The starting design was an antibody Fv, with heavy (HC) and light (LC) chains, set against ferrous iron transport protein A from Helicobacter. All structures and binding effects here came from computation rather than experiment.

Target: MTLYEGKKGNNYKITALKTTDTAIKYRLISMGIYKNAQVKLCNHTLKKSTLSVLVGGVQVALRDSEAREIEVCAV

Starting design: VH: EVQLVESGGNLVQPGGSLRLSCEVSGFTISSYLISWVRQAPGQGLEWLSIITLLGTKVYAESVKDRFTISRPDSKNTLYLQMNSLRAEDTGTYFCARTPGGSDGGMDVWGQGTTVTVSS VL: DIQMTQSPSSLSASVGDRVTITCQASQDISTFLNWYQQKPGKAPKLLIYGASNLYTGVSSKFSGSGSGTHFTLTISSLQPEDIATYYCQQFFELPASFGGGTKVEIK

The predicted pose of the binder on its target:
């Protein structure tokens, strides 16, 4: 499943970053989003254009297009 | 001018500790990914650790639980605390910067600092 | 973790020869593969990033190609200043990893 399909309030472990875009991969890694990291899904916006996730105690925003390329499993 | 300068390498006995420093200039340290990389004498390069922009610390399995990377916000210096040192930790230790848009390429390296672990 | 296997581990070639070095990834890493040159006693220098992009200030005698699991670095005409060890490195995922290196010498 992808992080985009995640449920509010649930914790996930990143299993892969599927993006081939250099800038997106750098941004994700820079925020602590990498394989085997744990994140908590906080919110979707009303239009689901962004997600809010908690990474190591810091809340960060992801675009829906980014979240669709982040593979996860429930923890 | 972008520079990274490592220091703190020394001779140390097995089981000992050292703290390496990587002082940067010409850029804001918290705006780039910076890695520690080592090279044993006559051997290849081994990636050791990185600290992310938001402070997440990642380590190679070979040094996990013995080494700690840190980046105090009030300094332009990256640290590597090395505990429980072993003979296989002997080598030259580099810090290297990864800019955005380089596919993880480390574009600027320091000159390295040498650590020797022997009795 | 992703293992990077370089071949050959060493080679000798004549001045003016075309030299090709290969790097194999243990899984698909797309184009997230970088090449470095390291001369004895010096820090590594970035040559190629993203499999095929020449880093600023690097001679066009160097070129890179490949995607997925198989990558090559080519030196179009070997010269004495190219004596070095060459490393590939993946940044597809953390932890990052280097290949074992290829030592290039002149006959």
């Amino acid at each position: 499943m992808t992080l985009y399909e995640g449920k509010k309030g649930n914790n996930y472990k990143i299993t892969a970053l599927k993006t081939t875009d250099t800038a997106i991969k750098y941004r994700l890694i820079s925020m602590g989003i990498y394989k085997n990291a744990q994140v908590k899904l906080c919110n979707h916006t009303l239009k689901k254009s962004t997600l809010s996730v908690l990474v190591g105690g810091v809340q960060v925003a992801l675009r829906d297009s980014e979240a669709r390329e982040i593979e996860v499993c429930a923890v | 001018e972008v520079q990274l300068v490592e220091s703190g390498g020394n001779l140390v006995q097995p089981g000992g500790s050292l703290r390496l420093s990587c002082e940067v200039s010409g850029f804001t340290i918290s705006s780039y990914l910076i890695s520690w990389v080592r090279q044993a004498p006559g051997q290849g390069l081994e990636w050791l650790s990185i600290i992310t922009l938001l402070g997440t610390k990642v380590y190679a399995e070979s040094v996990k639980d013995r080494f700690t990377i840190s980046r105090p916000d009030s300094k332009n210096t990256l640290y590597l605390q090395m505990n429980s040192l072993r003979a296989e930790d002997t080598g030259t230790y580099f810090c290297a910067r990864t800019p955005g848009g380089s596919d993880g390429g480390m574009d600027v390296w320091g000159q390295g600092t040498t650590v020797t672990v022997s009795s | 973790d992703i293992q990077m296997t370089q071949s050959p581990s060493s080679l000798s070639a004549s001045v003016g020869d075309r030299v090709t070095i290969t790097c194999q990834a243990s899984q698909d890493i797309s184009t997230f593969l970088n090449w470095y040159q390291q001369k004895p006693g010096k820090a590594p220098k970035l040559l190629i990033y993203g499999a095929s992009n020449l880093y600023t200030g690097v001679s066009s005698k160097f070129s890179g190609s490949g995607s997925g699991t198989h990558f090559t670095l080519t030196i179009s005409s070997l010269q004495p200043e190219d004596i070095a060890t060459y490393y590939c490195q993946q940044f597809f995922e953390l932890p990052a990893s280097f290949g074992g290196g290829t030592k290039v010498e002149i006959k």

Numbering is sequential along each chain, and residues without HC or LC belong to the target. The Fv straddled a helix carrying T22, K25, Y26, I29, S30 and M31. HC L33 and HC T98 held Y26, while CDR-H2 covered S30, M31 and the loop residue Y34. The LC lay against T20, T22, K25, I29 and Y34, and reached K35. Each candidate was compared with the parent sequence, the best design up to then.

## Candidate 1

HC L to K at position 54 and P to L at position 99 sharply lowered predicted affinity. HC L54 had packed on M31 and shared a backbone hydrogen bond with S30, while HC P99 only grazed Y26. No reliable pose emerged, and the two effects could not be separated.

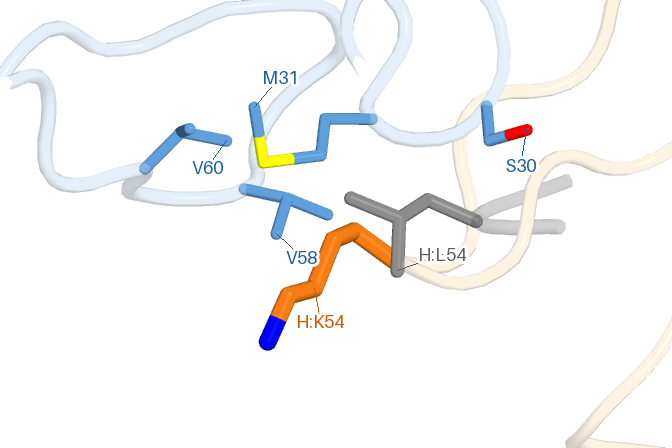
HC L to K at position 54 near target S30 and M31, with the old side chain gray, the new one orange and target residues blue. The close-ups each come from a single predicted structure, whose polar contacts are dashed; the text follows the consensus of the predictions, so the two can differ.

## Candidate 2

With HC L to E at position 54 alone, predicted affinity fell. The pose was again uncertain, but a carboxylate is costly to strip of water and probably suited nonpolar M31 less than leucine did.

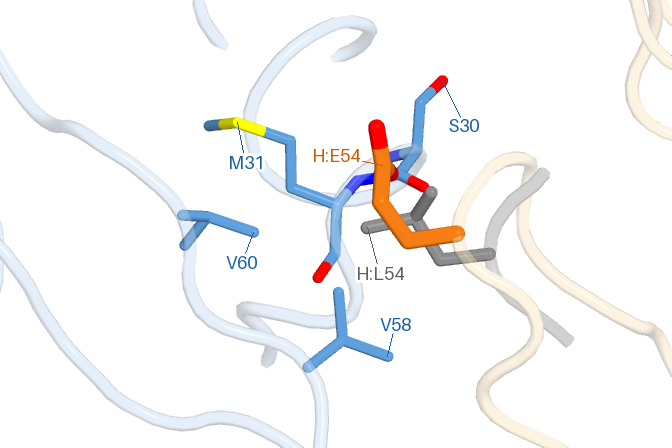
HC L to E at position 54, near target S30 and M31.

## Candidate 3

Predicted affinity rose with HC V to I at position 58. Both residues packed on Y34, and isoleucine's extra carbon may have covered the ring better. HC T52 gained a hydrogen bond to the S30 backbone, HC G100 bonded to Y26, and HC T56 met G32, although LC L94 loosened from I29 and Y34. This became the parent sequence.

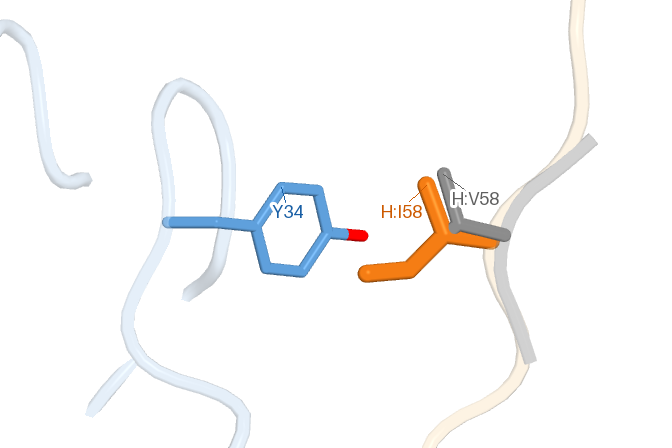
HC V to I at position 58, beside target Y34.

## Candidate 4

Changing LC F to H at position 32 reduced predicted affinity. Phenylalanine had packed on T20, T22 and K25, whereas the smaller, more polar histidine merely brushed T19, T20 and K25. LC F91 gained a backbone bond to K25, but LC F92 stopped packing there.

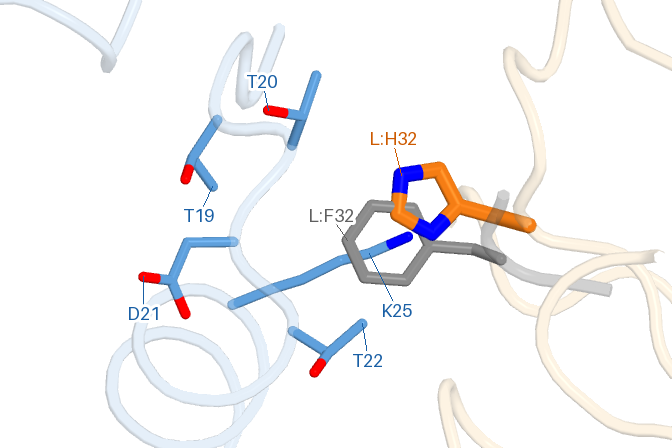
LC F to H at position 32, near target T20, T22 and K25.

## Candidate 5

HC L to P at position 54, with LC L to Q at position 94, sent predicted affinity far down. No dependable pose remained. Proline lacks a backbone NH and may have disturbed the pairing with S30, though glutamine also replaced a nonpolar side chain near I29 and Y34.

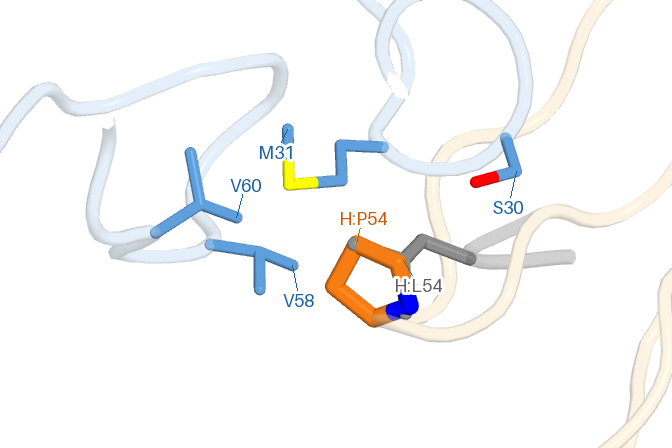
HC L to P at position 54, near target S30 and M31.

## Candidate 6

Combining HC T to N at position 52 with LC F to W at position 32 brought a steep fall in predicted affinity. The threonine had packed on and hydrogen-bonded to S30, and the phenylalanine had fitted against T20, T22 and K25. Either larger replacement might have crowded its site, but the complex could not be placed with confidence.

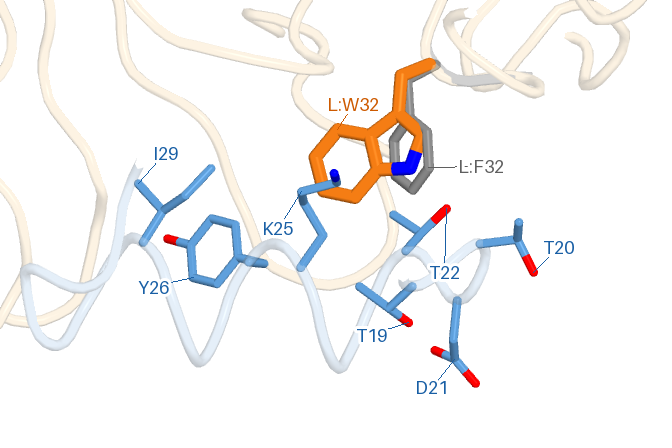
LC F to W at position 32, laid onto the parent sequence's pose near target T20, T22 and K25.

## Candidate 7

Predicted affinity fell after HC L to T at position 53 and LC F to L at position 92. HC T53 lost leucine's packing and backbone bond with S30. LC L92 kept its backbone bond to K25 but no longer packed there. Both side chains were smaller, so lost surface coverage was a plausible cause.

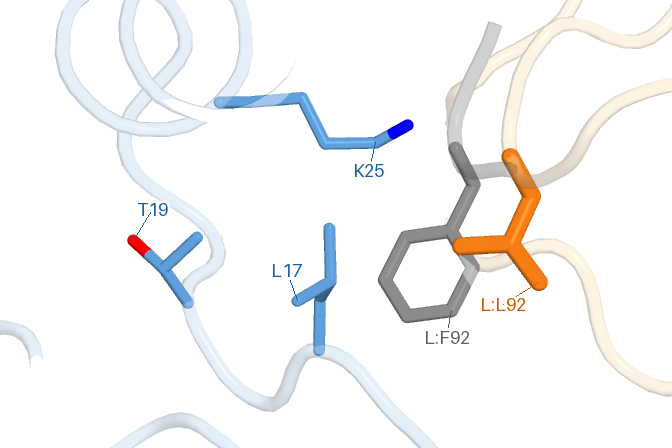
LC F to L at position 92, near target L17, T19 and K25.

## Candidate 8

LC A to L at position 96 raised predicted affinity. Neither residue made steady target contact, yet HC L33 and LC F91 now packed on I29, and LC L94 returned to Y34. Leucine perhaps supported these residues from behind. HC G100's bond to Y26 and LC F92's packing on K25 were lost, but the change was carried forward.

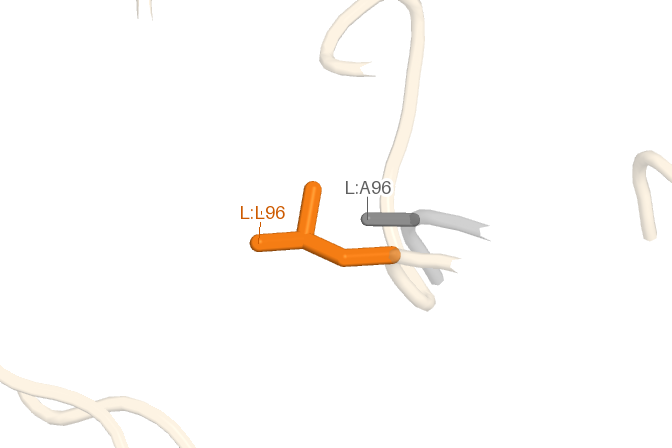
LC A to L at position 96, with no target residue close enough to draw.

## Candidate 9

On changing LC E to F at position 93, predicted affinity dropped steeply. The glutamate, salt-bridged to K35 in the starting design, only skimmed it in the parent sequence. With no credible pose the cause stayed unclear, though losing charge attraction may have mattered.

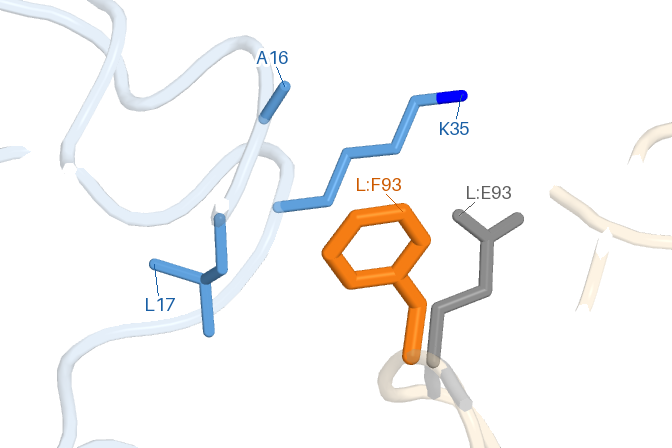
LC E to F at position 93, near target L17 and K35.

## Candidate 10

LC F to H at position 32, on the newer parent sequence, left predicted affinity about level. This time histidine packed on T20 and K25 and hydrogen-bonded to K25 and the T20 backbone, perhaps offsetting the lost T22 packing. Its effect seemed to depend on the surrounding sequence, and phenylalanine stayed.

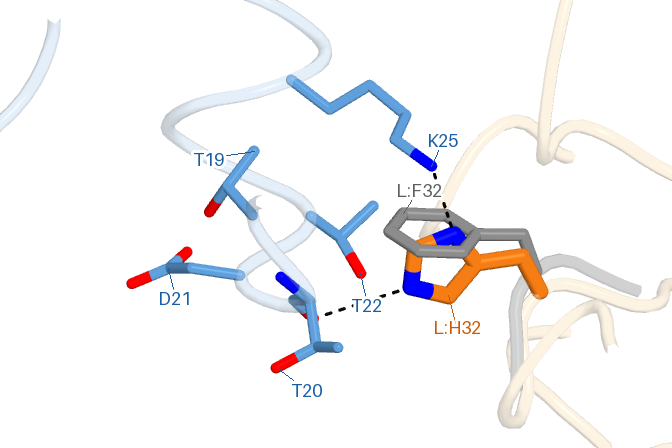
LC F to H at position 32, beside target T20, T22 and K25.

## Candidate 11

Revisiting HC L to E at position 54 produced a large fall in predicted affinity. Glutamate still packed on M31, but the backbone bond with S30 went, and HC L33 left I29. Touching M31 was apparently not enough when the side chain carried a charge.

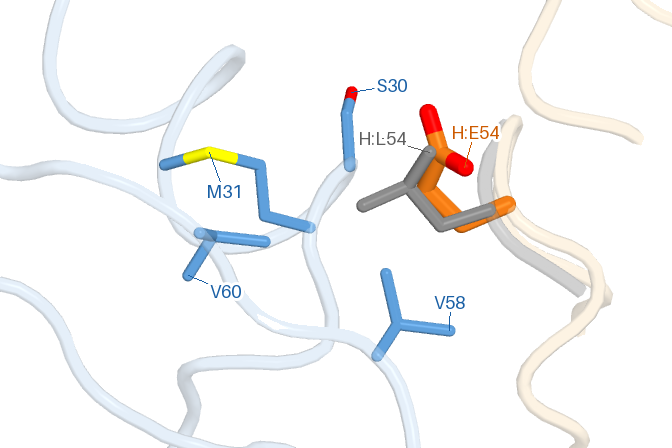
HC L to E at position 54, beside target S30 and M31.

## Candidate 12

Predicted affinity hardly moved with HC G to T at position 100. Threonine packed on Y26, which glycine had only grazed, while HC L53 lost its backbone bond with S30. These may have cancelled out, and the change was not kept.

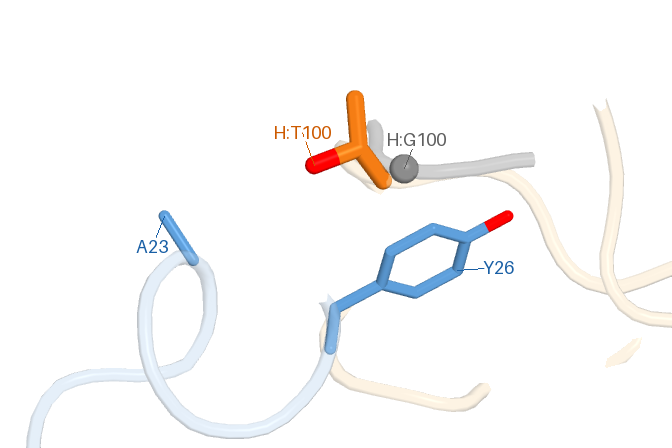
HC G to T at position 100, near target A23 and Y26.

## Candidate 13

HC G to N at position 100 and D to N at position 103 together lifted predicted affinity. HC N100 packed on Y26. HC N103 made a backbone bond to T22, where aspartate had both bonded and packed. LC S30 reached T20 and LC F92 packed on K25 again, although HC L53's bond with S30 and HC T98's packing on Y26 went. Neither change could be credited alone, and both entered the parent sequence.

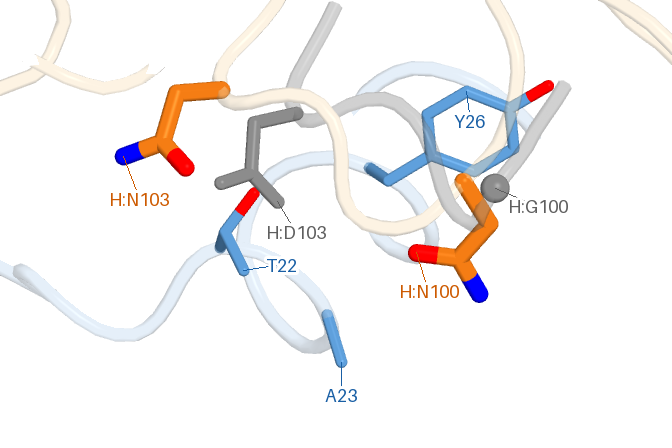
HC G to N at position 100 and D to N at position 103, near target T22, A23 and Y26.

## Candidate 14

Reverting HC N to G at position 100, alongside LC F to Y at position 92, cut predicted affinity sharply. Tyrosine kept phenylalanine's contacts with K25. Glycine gave up the packing on Y26, and HC L33 and HC L53 also lost contacts there. A weaker hold on Y26 was a plausible explanation, but the tyrosine could not be ruled out.

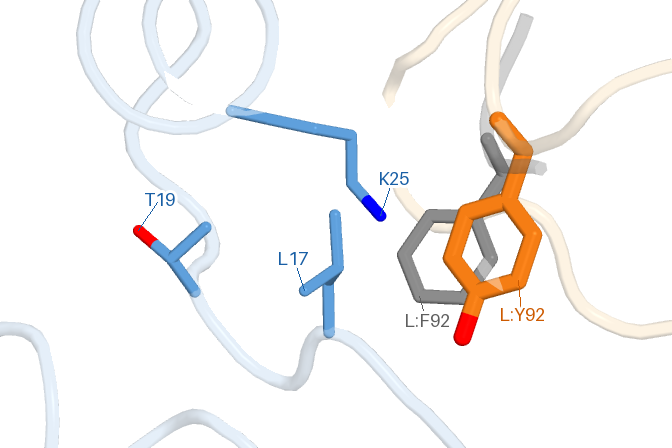
LC F to Y at position 92, near target L17, T19 and K25.

## Candidate 15

HC P to M at position 99 lowered predicted affinity. Both residues scarcely reached Y26. HC N100 gained a hydrogen bond to it, but HC L33 lost its own, and HC L33 and HC T52 left I29. Proline's rigid ring may have been shaping CDR-H3.

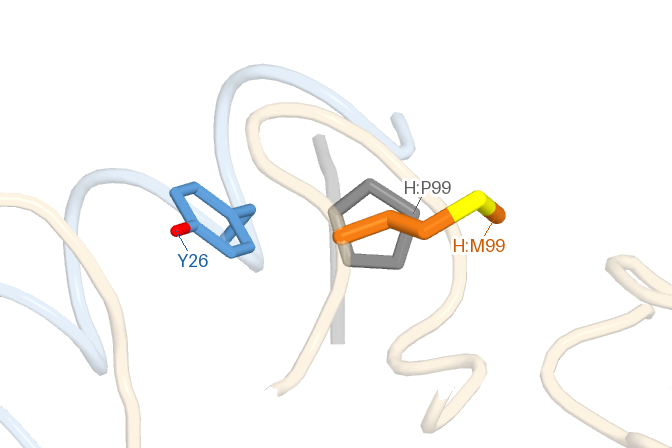
HC P to M at position 99, near target Y26.

## Candidate 16

With HC T to Q at position 56, predicted affinity declined. Glutamine still packed on G32, but HC L33 and HC T52 came off I29, and HC T52 lost its bond to S30. The longer side chain may have shifted CDR-H2, despite gains at T22 and HC L53's restored bond with S30.

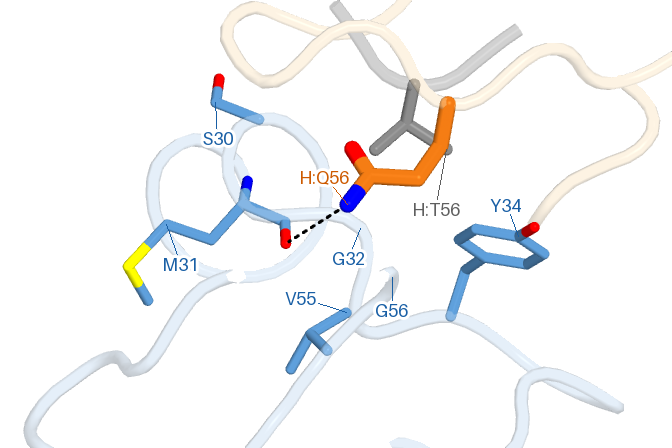
HC T to Q at position 56, near target S30, G32 and Y34.

## Candidate 17

Predicted affinity fell a long way with HC P to S at position 99. Serine also only grazed Y26. HC L54 reached target V58, but HC L33 and HC T52 again left I29. Since small serine and large methionine both fared worse, backbone restraint seemed a better explanation than size.

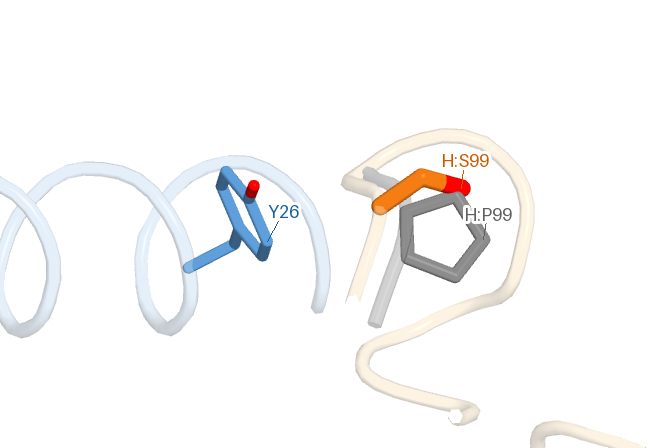
HC P to S at position 99, near target Y26.

## What the predictions favor

Candidate 13 was the best design, with a confidently modelled interface and predicted affinity far above the start. It carried HC I58, HC N100, HC N103 and LC L96.

Final design: VH: EVQLVESGGNLVQPGGSLRLSCEVSGFTISSYLISWVRQAPGQGLEWLSIITLLGTKIYAESVKDRFTISRPDSKNTLYLQMNSLRAEDTGTYFCARTPNGSNGGMDVWGQGTTVTVSS VL: DIQMTQSPSSLSASVGDRVTITCQASQDISTFLNWYQQKPGKAPKLLIYGASNLYTGVSSKFSGSGSGTHFTLTISSLQPEDIATYYCQQFFELPLSFGGGTKVEIK

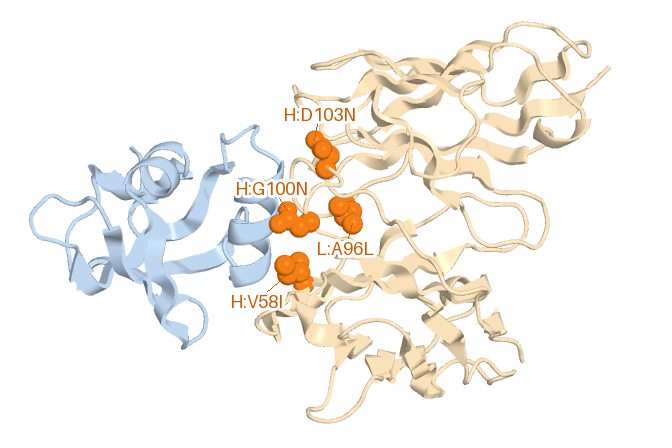
The final complex, target pale blue and binder pale orange, with side chains that differ from the start as orange spheres.

The predictions favored nonpolar cover along the helix: HC L33 on Y26 and I29, LC F91 on I29, HC L53 on Y26 and S30, and HC L54 on M31. Small hydroxyl-bearing HC T52 and HC T56 suited S30 and G32, and HC I58 suited Y34. Aromatic LC F32 and LC F92 lay along K25, with acidic LC E93 facing K35. The neutral amides HC N100 and HC N103 were favored as a pair at Y26 and T22. Behind the contact surface, bulky LC L96 and rigid HC P99 appeared to support the fit.

The changes to avoid were an acid at HC position 54, glutamine at HC position 56, phenylalanine at LC position 93 and replacement of HC P99. Losing packing on I29 repeatedly accompanied lower predicted affinity, even when new hydrogen bonds formed elsewhere.